# Side chains at the interface of a minibinder and a bacterial methyltransferase

The target is a bacterial class I SAM-dependent methyltransferase.

Target sequence: MKRFYCSLLILVLNLHGNIGTYGFVQFKNHYFVETGTFRGDAVARALKEGFQEVYSIEFFDILVKSAKKRFENFKNVTIIHGDSKNALWDIIKDLDKPITFWLDAHIYPPHEGIVNCPLIQELEQIKKHPIKTHTILIDDLSCCDTLAFDYLSLHDLINKIKEINFDYVFELLAGGDNDEVKNNVLCARIPAK

Starting minibinder: MLKFDLEKIDDMDAEEFEEYMEEKAEEADDPADIRLIELMYVMYEATREEGVDMSESFPDLYR

Predicted starting complex, target first:
Amino acid sequence: MKRFYCSLLILVLNLHGNIGTYGFVQFKNHYFVETGTFRGDAVARALKEGFQEVYSIEFFDILVKSAKKRFENFKNVTIIHGDSKNALWDIIKDLDKPITFWLDAHIYPPHEGIVNCPLIQELEQIKKHPIKTHTILIDDLSCCDTLAFDYLSLHDLINKIKEINFDYVFELLAGGDNDEVKNNVLCARIPAK
Amino acid sequence: MLKFDLEKIDDMDAEEFEEYMEEKAEEADDPADIRLIELMYVMYEATREEGVDMSESFPDLYR
């Protein structure tokens, strides 16, 4: 089991983003906002798929520097150094169109006085936004009910998103470049009328 | 959760780092540990590309 996971992890490190083969295009809005830039593979994919404006928040300064260099020639990409627990609102407060959120900033080691998983605080900042119809994608559902997610369950995440808009509909999607991680992405959308 | 000796990592070449991380992967026992290993690989790559130390790139809480 551990060797199996180790081999899979090494393979994944050479791939674009953790969204599945379906990409972000079916969730396209004017804005793409990611938490957890990492290498910037999701930013690159959102650009390739035609998002008009792309924002990504990264906690680690060295990764911010790397991502800013990678995207230095793209006017429609903004990489922000910050903690998404409190910095997301300043990015989204002036965005006046629906946003596609890719929430992927939840790998913090446990430490006294630091919230491990930013998901609840990220969702509270999204809730504050006057538009209540954003598309919300959450990666790494395999971490639900573990320390990495502060023991948040899938139900906790769904209930939190319903506080934004009761009409959200939910879908579980595969993650990984070959759809190899079943039910790893939570998709929350408002149905079209 | 897995712990990492960042100052030791700063003295490793790429082969030594990979061996160190393989040992850490054998210690991993939940999905969060796998994501931490991914973070360490990403941080190692970025720090080497920019010529900075891993130990200087994490908050003090990792020490």

Every structure and outcome here is computed, so each verdict rests on a predicted interface and not on an experiment.

## Helix 3 and the flanking loops

The first trial is p.Arg35Val + p.Met43Trp + p.Pro59Val. In the binder, Arg35 forms salt bridges with target Asp104 and Asp140, Met43 lies against target Phe60, Ile62 and Leu63, and Pro59 touches target Phe59 and Phe60. Predicted affinity is far lower. The variant cannot be placed on the target with confidence, so no single mutation can be blamed.

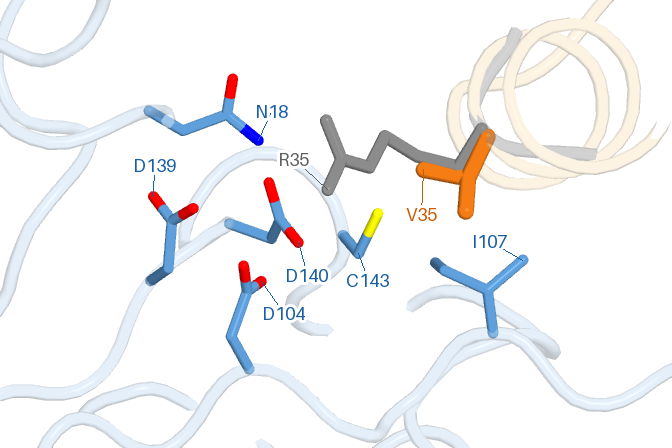
Binder p.Arg35Val, overlaid on the earlier pose near target Asp104, Asp139 and Asp140, with the old side chain gray, the new one orange and target residues blue. The close-ups each come from a single predicted structure, whose polar contacts are dashed; the text follows the consensus of the predictions, so the two can differ.

Next, p.Met43Leu alone changes the residue facing target Phe60, Ile62 and Leu63. Computed binding goes down. Leucine keeps Phe60 and Leu63 but misses Ile62, and contacts with target Phe59, Pro109 and Pro110 lapse elsewhere. The longer, unbranched methionine probably spans this hydrophobic patch more easily.

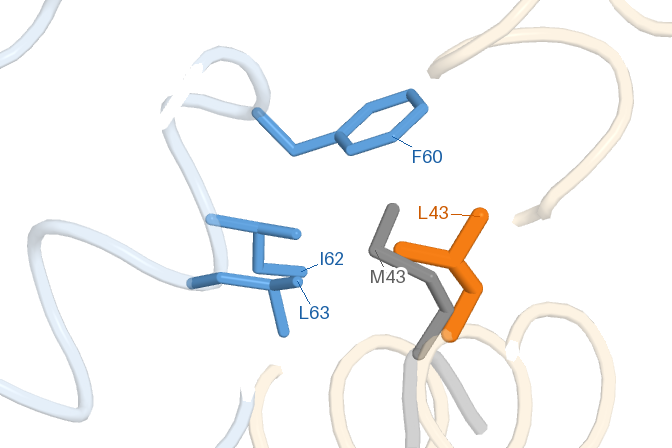
Binder p.Met43Leu beside target Phe60, Ile62 and Leu63.

In p.Leu36Ser + p.Leu39Phe + p.Asp60Glu, the binder's leucines start against target Pro109 and Phe60, respectively, while its Asp60 has no steady partner. The combination is predicted to be tolerated, without a gain, and is not kept. Ser36 still meets target Pro109, Phe39 adds target Phe38 and Tyr108, and Glu60 stays free. Losses elsewhere, including binder Glu45's salt bridge to target Arg39, may offset the added packing.

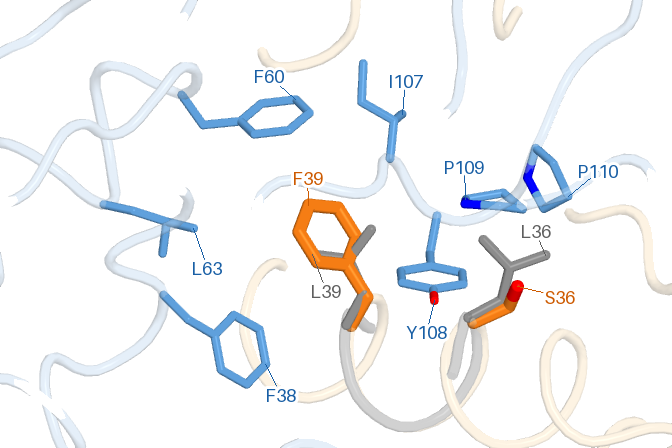
Binder p.Leu36Ser + p.Leu39Phe among target Phe38, Phe60, Tyr108 and Pro109.

The trial p.Met1Ile + p.Thr47Trp + p.Leu61Asn alters scattered sites: binder Met1 rests on target Pro110 and Leu147, Thr47 on target Ile62, and Leu61 on target His111 and Ile114. Predicted affinity decreases sharply, leaving the starting design as the current lead. No reliable pose emerges to show which change is responsible.

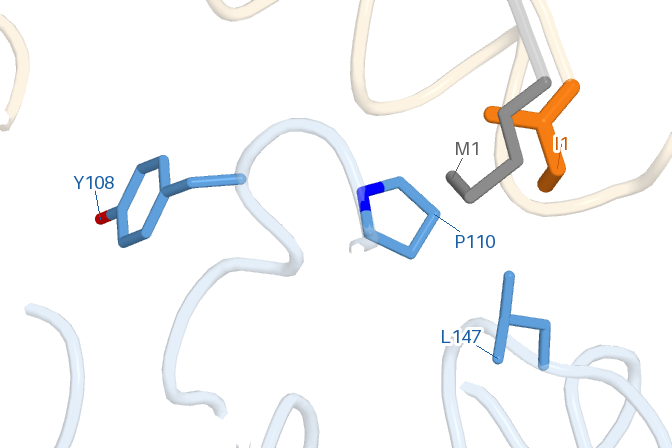
Binder p.Met1Ile near target Tyr108, Pro110 and Leu147.

With p.Leu61Tyr, an aromatic ring replaces the loop leucine that touches target His111 and Ile114. This is predicted to strengthen binding, and the variant becomes the current lead. Tyr61 gives up Ile114 but lies against His111 and makes a backbone hydrogen bond to it, while binder Leu39 and Phe58 both gain target Pro109. The tyrosine may seat the binder's C-terminal loop more snugly against this target loop.

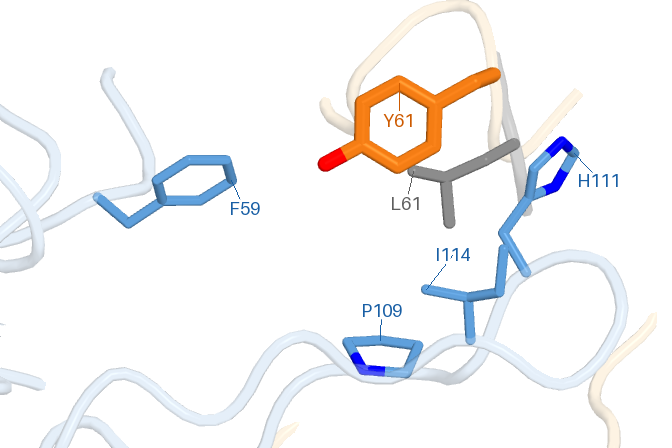
Binder p.Leu61Tyr with target Pro109, His111 and Ile114.

Then comes p.Glu26Leu + p.Pro31Lys + p.Glu50Gln. Binder Glu26 has no stable contact, Pro31 touches target Ser142, and Glu50 meets target Ile62 while pairing with target Lys69. Predicted affinity is lower than the current lead's. Lys31 forms a salt bridge to target Asp140 and a hydrogen bond to Ser142, and Gln50 hydrogen-bonds to target Ser66 and the Ile62 backbone. However, the pose shifts, the Lys69 pairing disappears and binder Met1 leaves target Leu147. The new polar bonds apparently do not repay those costs.

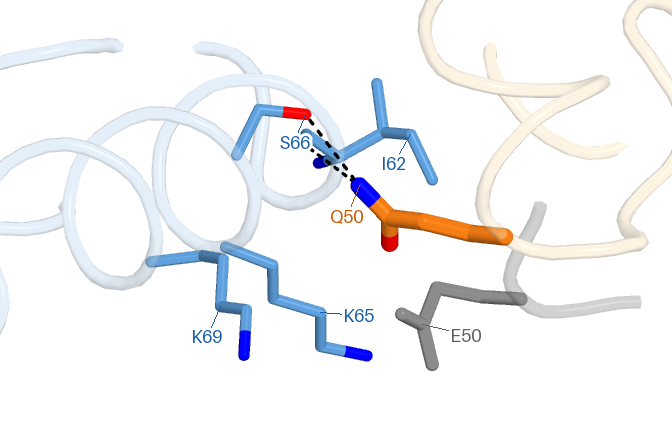
Binder p.Glu50Gln alongside target Ile62, Lys65, Ser66 and Lys69.

## Around the target's Ile107–Pro109 loop

On its own, p.Leu39Phe enlarges the helix 3 residue that touches target Phe60 and Pro109. Computed binding goes up, and the mutation joins Tyr61 in the current lead. The ring retains both partners and reaches target Phe38 and Tyr108, while binder Ala32 gains target Ile107. A broad, flat side chain probably fills this aromatic surface better than leucine does.

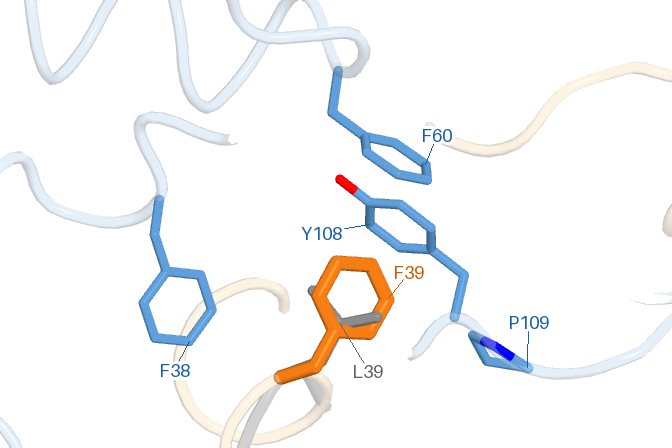
Binder p.Leu39Phe, with the old binder overlaid on the new pose, among target Phe38, Phe60, Tyr108 and Pro109.

About a helical turn away, p.Leu36Ser shortens a side chain that now covers target Ile107, Tyr108 and Pro109. The change is predicted to weaken binding. Serine keeps Tyr108 and Pro109, but both it and binder Ala32 lose Ile107, suggesting that a small polar group covers this loop poorly. Opposing effects of Ser36 and Phe39 could explain their neutral result together earlier, although the background differed.

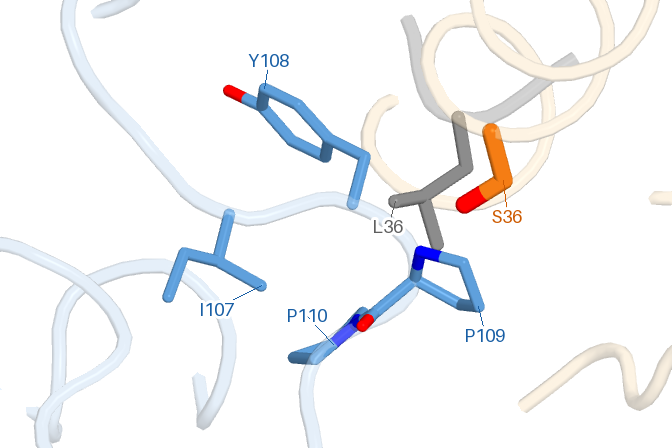
Binder p.Leu36Ser against target Ile107, Tyr108 and Pro109.

Binder Arg35 now pairs with target Asp104, Asp139 and Asp140 and leans on target Ile107; p.Arg35Lys exchanges it for another cation. Predicted affinity is essentially unchanged, and arginine stays. Lysine reproduces all those contacts, so the guanidinium group itself seems unnecessary.

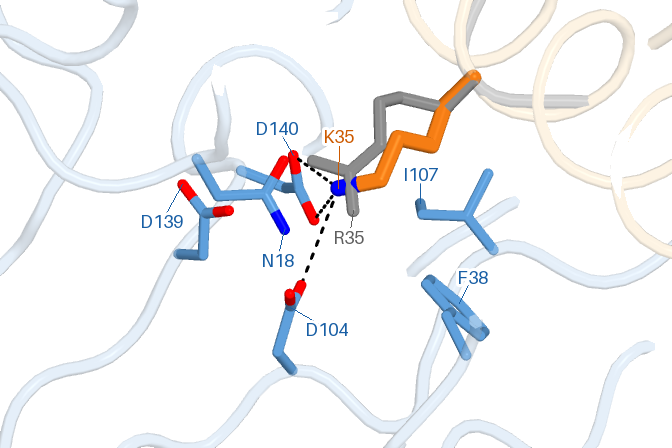
Binder p.Arg35Lys with target Asp104, Ile107, Asp139 and Asp140.

In the binder's C-terminal loop, p.Phe58Met replaces a ring that contacts target Phe60 and Pro109. It is predicted to be severely damaging. Methionine finds no lasting partner, the pose moves, and binder Met1 and Ala32 lose contacts. The rigid phenyl ring plausibly braces the binder between two target loops in a way a flexible chain cannot.

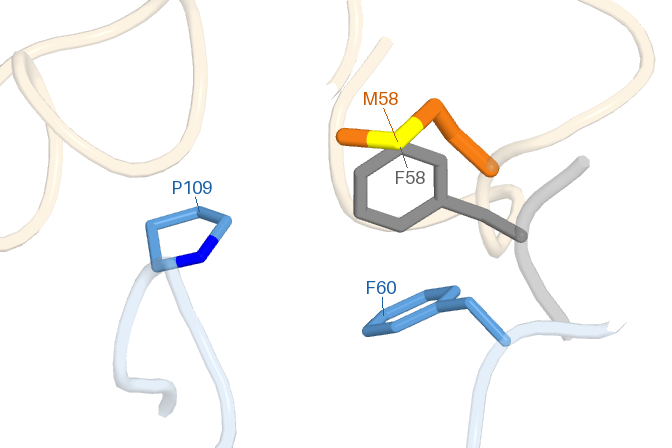
Binder p.Phe58Met beside target Phe60 and Pro109.

Back on helix 3, p.Leu36Tyr puts a ring where leucine meets target Ile107, Tyr108 and Pro109. Computed binding goes down steeply. Tyrosine retains only Pro109, and binder Met1 comes away from target Val115, Leu147 and Ala148. Since serine also fares poorly, the site seems to prefer a medium-sized aliphatic side chain.

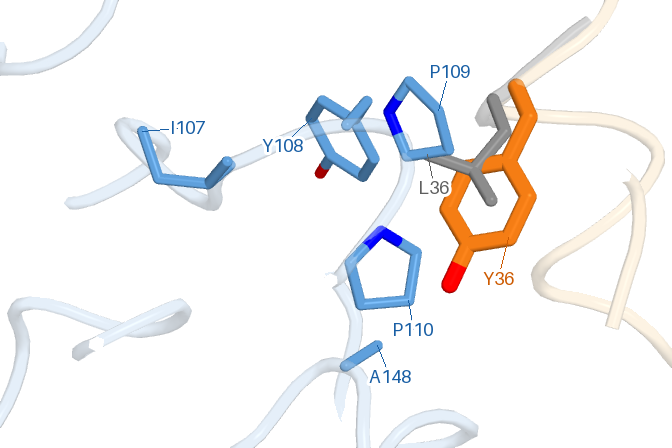
Binder p.Leu36Tyr near target Ile107, Tyr108, Pro109 and Ala148.

## The target's acidic patch

The next trial is p.Pro31Tyr + p.Val42Leu + p.Ser57Ala. In the current lead, Pro31 touches target Thr146, Val42 sits against target Phe38 and Arg39, and Ser57 only grazes target Phe60 and Ile62. Predicted affinity increases, and all three mutations are carried forward.

Tyr31 hydrogen-bonds to target Asp140 and Asn184 and nestles against Ser142, Cys143 and Val181, a mixed surface suited to a ring with a polar tip. Leu42 extends to target Leu63, while Ala57 remains marginal. The contacts point toward Tyr31 and Leu42, but this trial cannot apportion the gain.

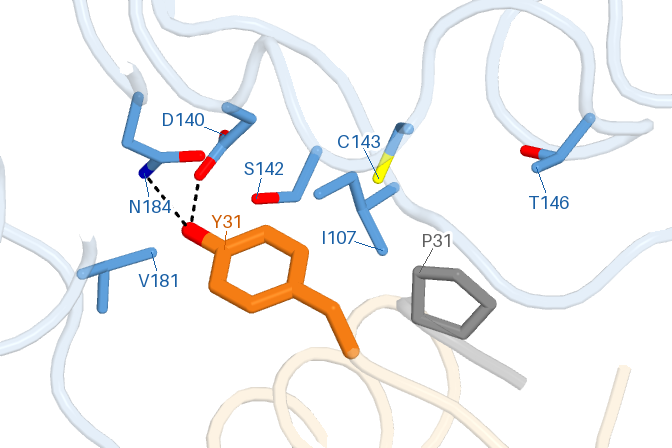
Binder p.Pro31Tyr among target Asp140, Ser142, Cys143, Val181 and Asn184.

With p.Arg35Gln, a neutral amide replaces the cation that pairs with target Asp104, Asp139 and Asp140 and touches Ile107. Computed binding holds steady, and the current lead keeps arginine. Glutamine loses the salt bridges but preserves the Ile107 contact, and binder Thr47 regains target Ile62. In this background the ion pairs may contribute little overall, perhaps because stripping water from charged groups costs about as much as pairing them returns.

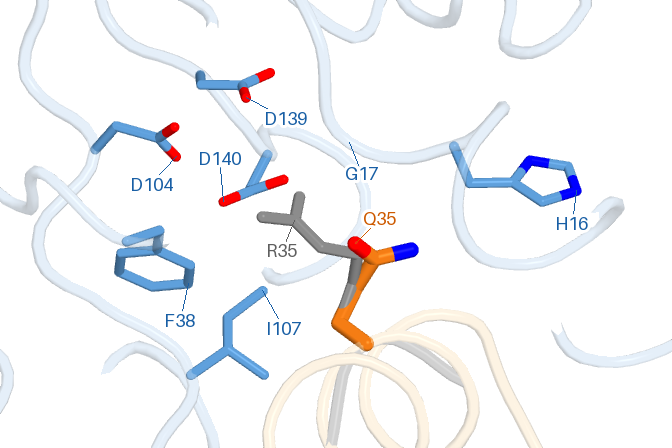
Binder p.Arg35Gln facing target Asp104, Ile107, Asp139 and Asp140.

## The surface around target Phe60

The mutation p.Phe58Tyr adds a hydroxyl to the binder ring lying on target Phe60 and Pro109. Predicted affinity decreases. Tyr58 keeps both partners, but binder Tyr62 loses its packing against target Pro109 and its hydrogen bond to that residue's backbone. The hydroxyl probably disturbs the arrangement of the binder's own loop.

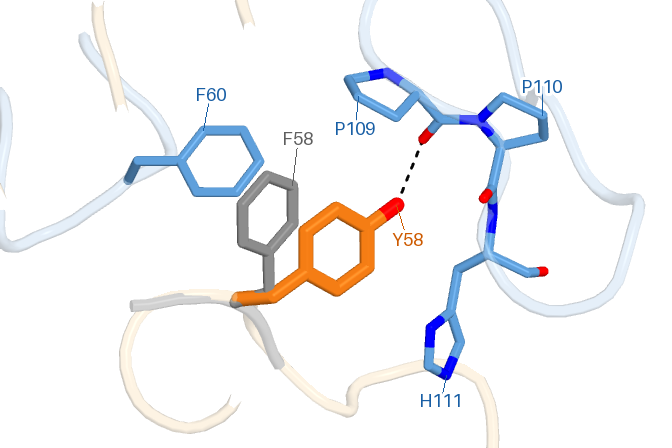
Binder p.Phe58Tyr with target Phe60, Pro109, Pro110 and His111.

In p.Ala14Val + p.Leu42Val + p.Phe58Met, binder Ala14 starts without a steady contact, Leu42 touches target Phe38, Arg39 and Leu63, and Phe58 touches target Phe60 and Pro109. Together the changes are predicted to weaken binding. Val14 stays unengaged, Val42 loses Leu63, and Met58 holds only Pro109. The earlier result makes Met58 a likely contributor, though the shorter residue 42 may matter too.

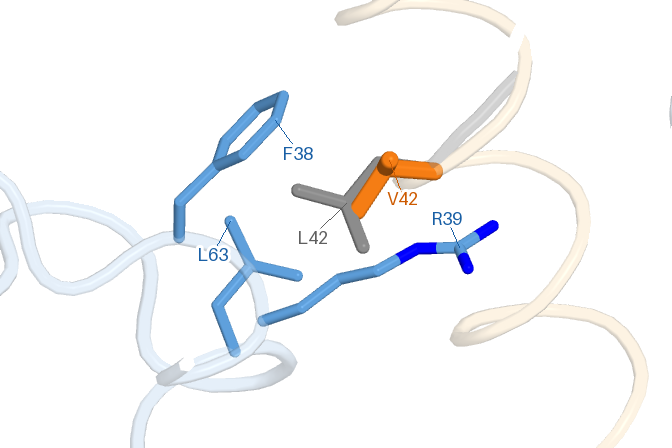
Binder p.Leu42Val beside target Phe38, Arg39 and Leu63.

## Helix 2 and the target's N-terminal helix

Binder Glu18 just brushes target Leu8, and p.Glu18Asp shortens it while keeping the charge. This is predicted to be tolerated, with no advantage over the current lead. Aspartate makes no persistent contact, although binder Glu38 picks up target Leu13. There is probably little to lose at so peripheral a site.

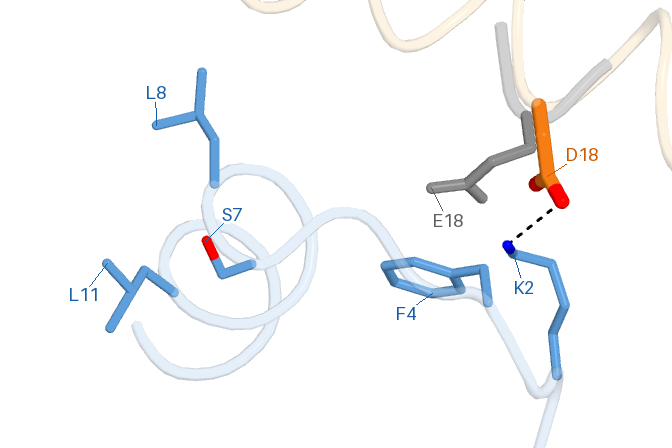
Binder p.Glu18Asp near target Ser7, Leu8 and Leu11.

At the same glutamate beside target Leu8, p.Glu18Asn both shortens the chain and removes the charge. Predicted affinity stays about level, so Glu18 remains. Asparagine also has no steady partner, suggesting that charge matters little here.

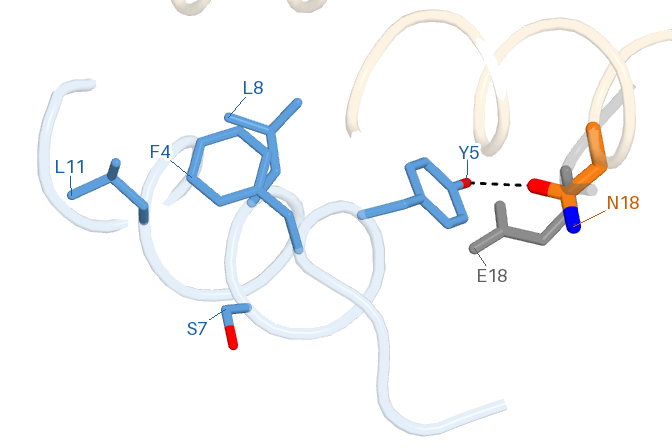
Binder p.Glu18Asn near target Tyr5, Ser7, Leu8 and Leu11.

## The interface as a whole

The best design carries p.Pro31Tyr + p.Leu39Phe + p.Val42Leu + p.Ser57Ala + p.Leu61Tyr. Its predicted affinity is far higher than the starting design's, and its interface is modelled with confidence.

Final minibinder: MLKFDLEKIDDMDAEEFEEYMEEKAEEADDYADIRLIEFMYLMYEATREEGVDMSEAFPDYYR

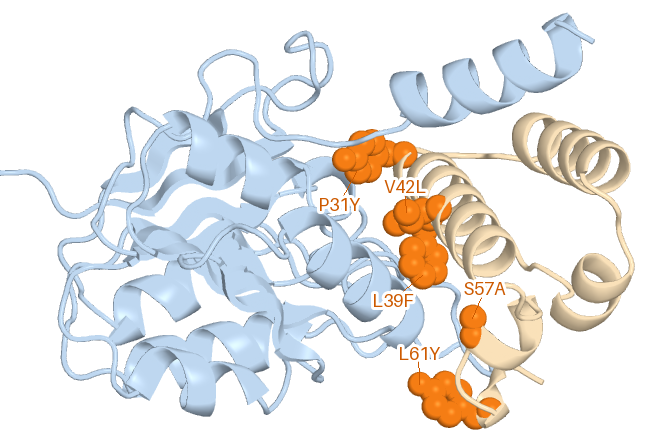
The final complex, with the target pale blue, the binder pale orange and side chains that differ from the start as orange spheres.

The predictions favor a binder that fits closely around target Phe60 and the Ile107–Pro109 loop. On helix 3, that means leucine at 36, phenylalanine at 39 and methionine at 43. In the binder's C-terminal loop, it means phenylalanine at 58 and tyrosine at 61, against target His111. Binder Tyr31, near target Asp140, and Leu42, reaching target Leu63, are favored as part of a set with Ala57. Binder Met1, Glu45 and Tyr62 also make contacts, but none is tested alone.

Charge appears less decisive where it is tested singly: binder position 35 accepts lysine or glutamine, both still reaching target Ile107, and position 18 accepts aspartate or asparagine. The changes to avoid, by these predictions, alter the fit of the binder's hydrophobic side chains: serine or tyrosine at 36, leucine at 43, and methionine or even tyrosine at 58.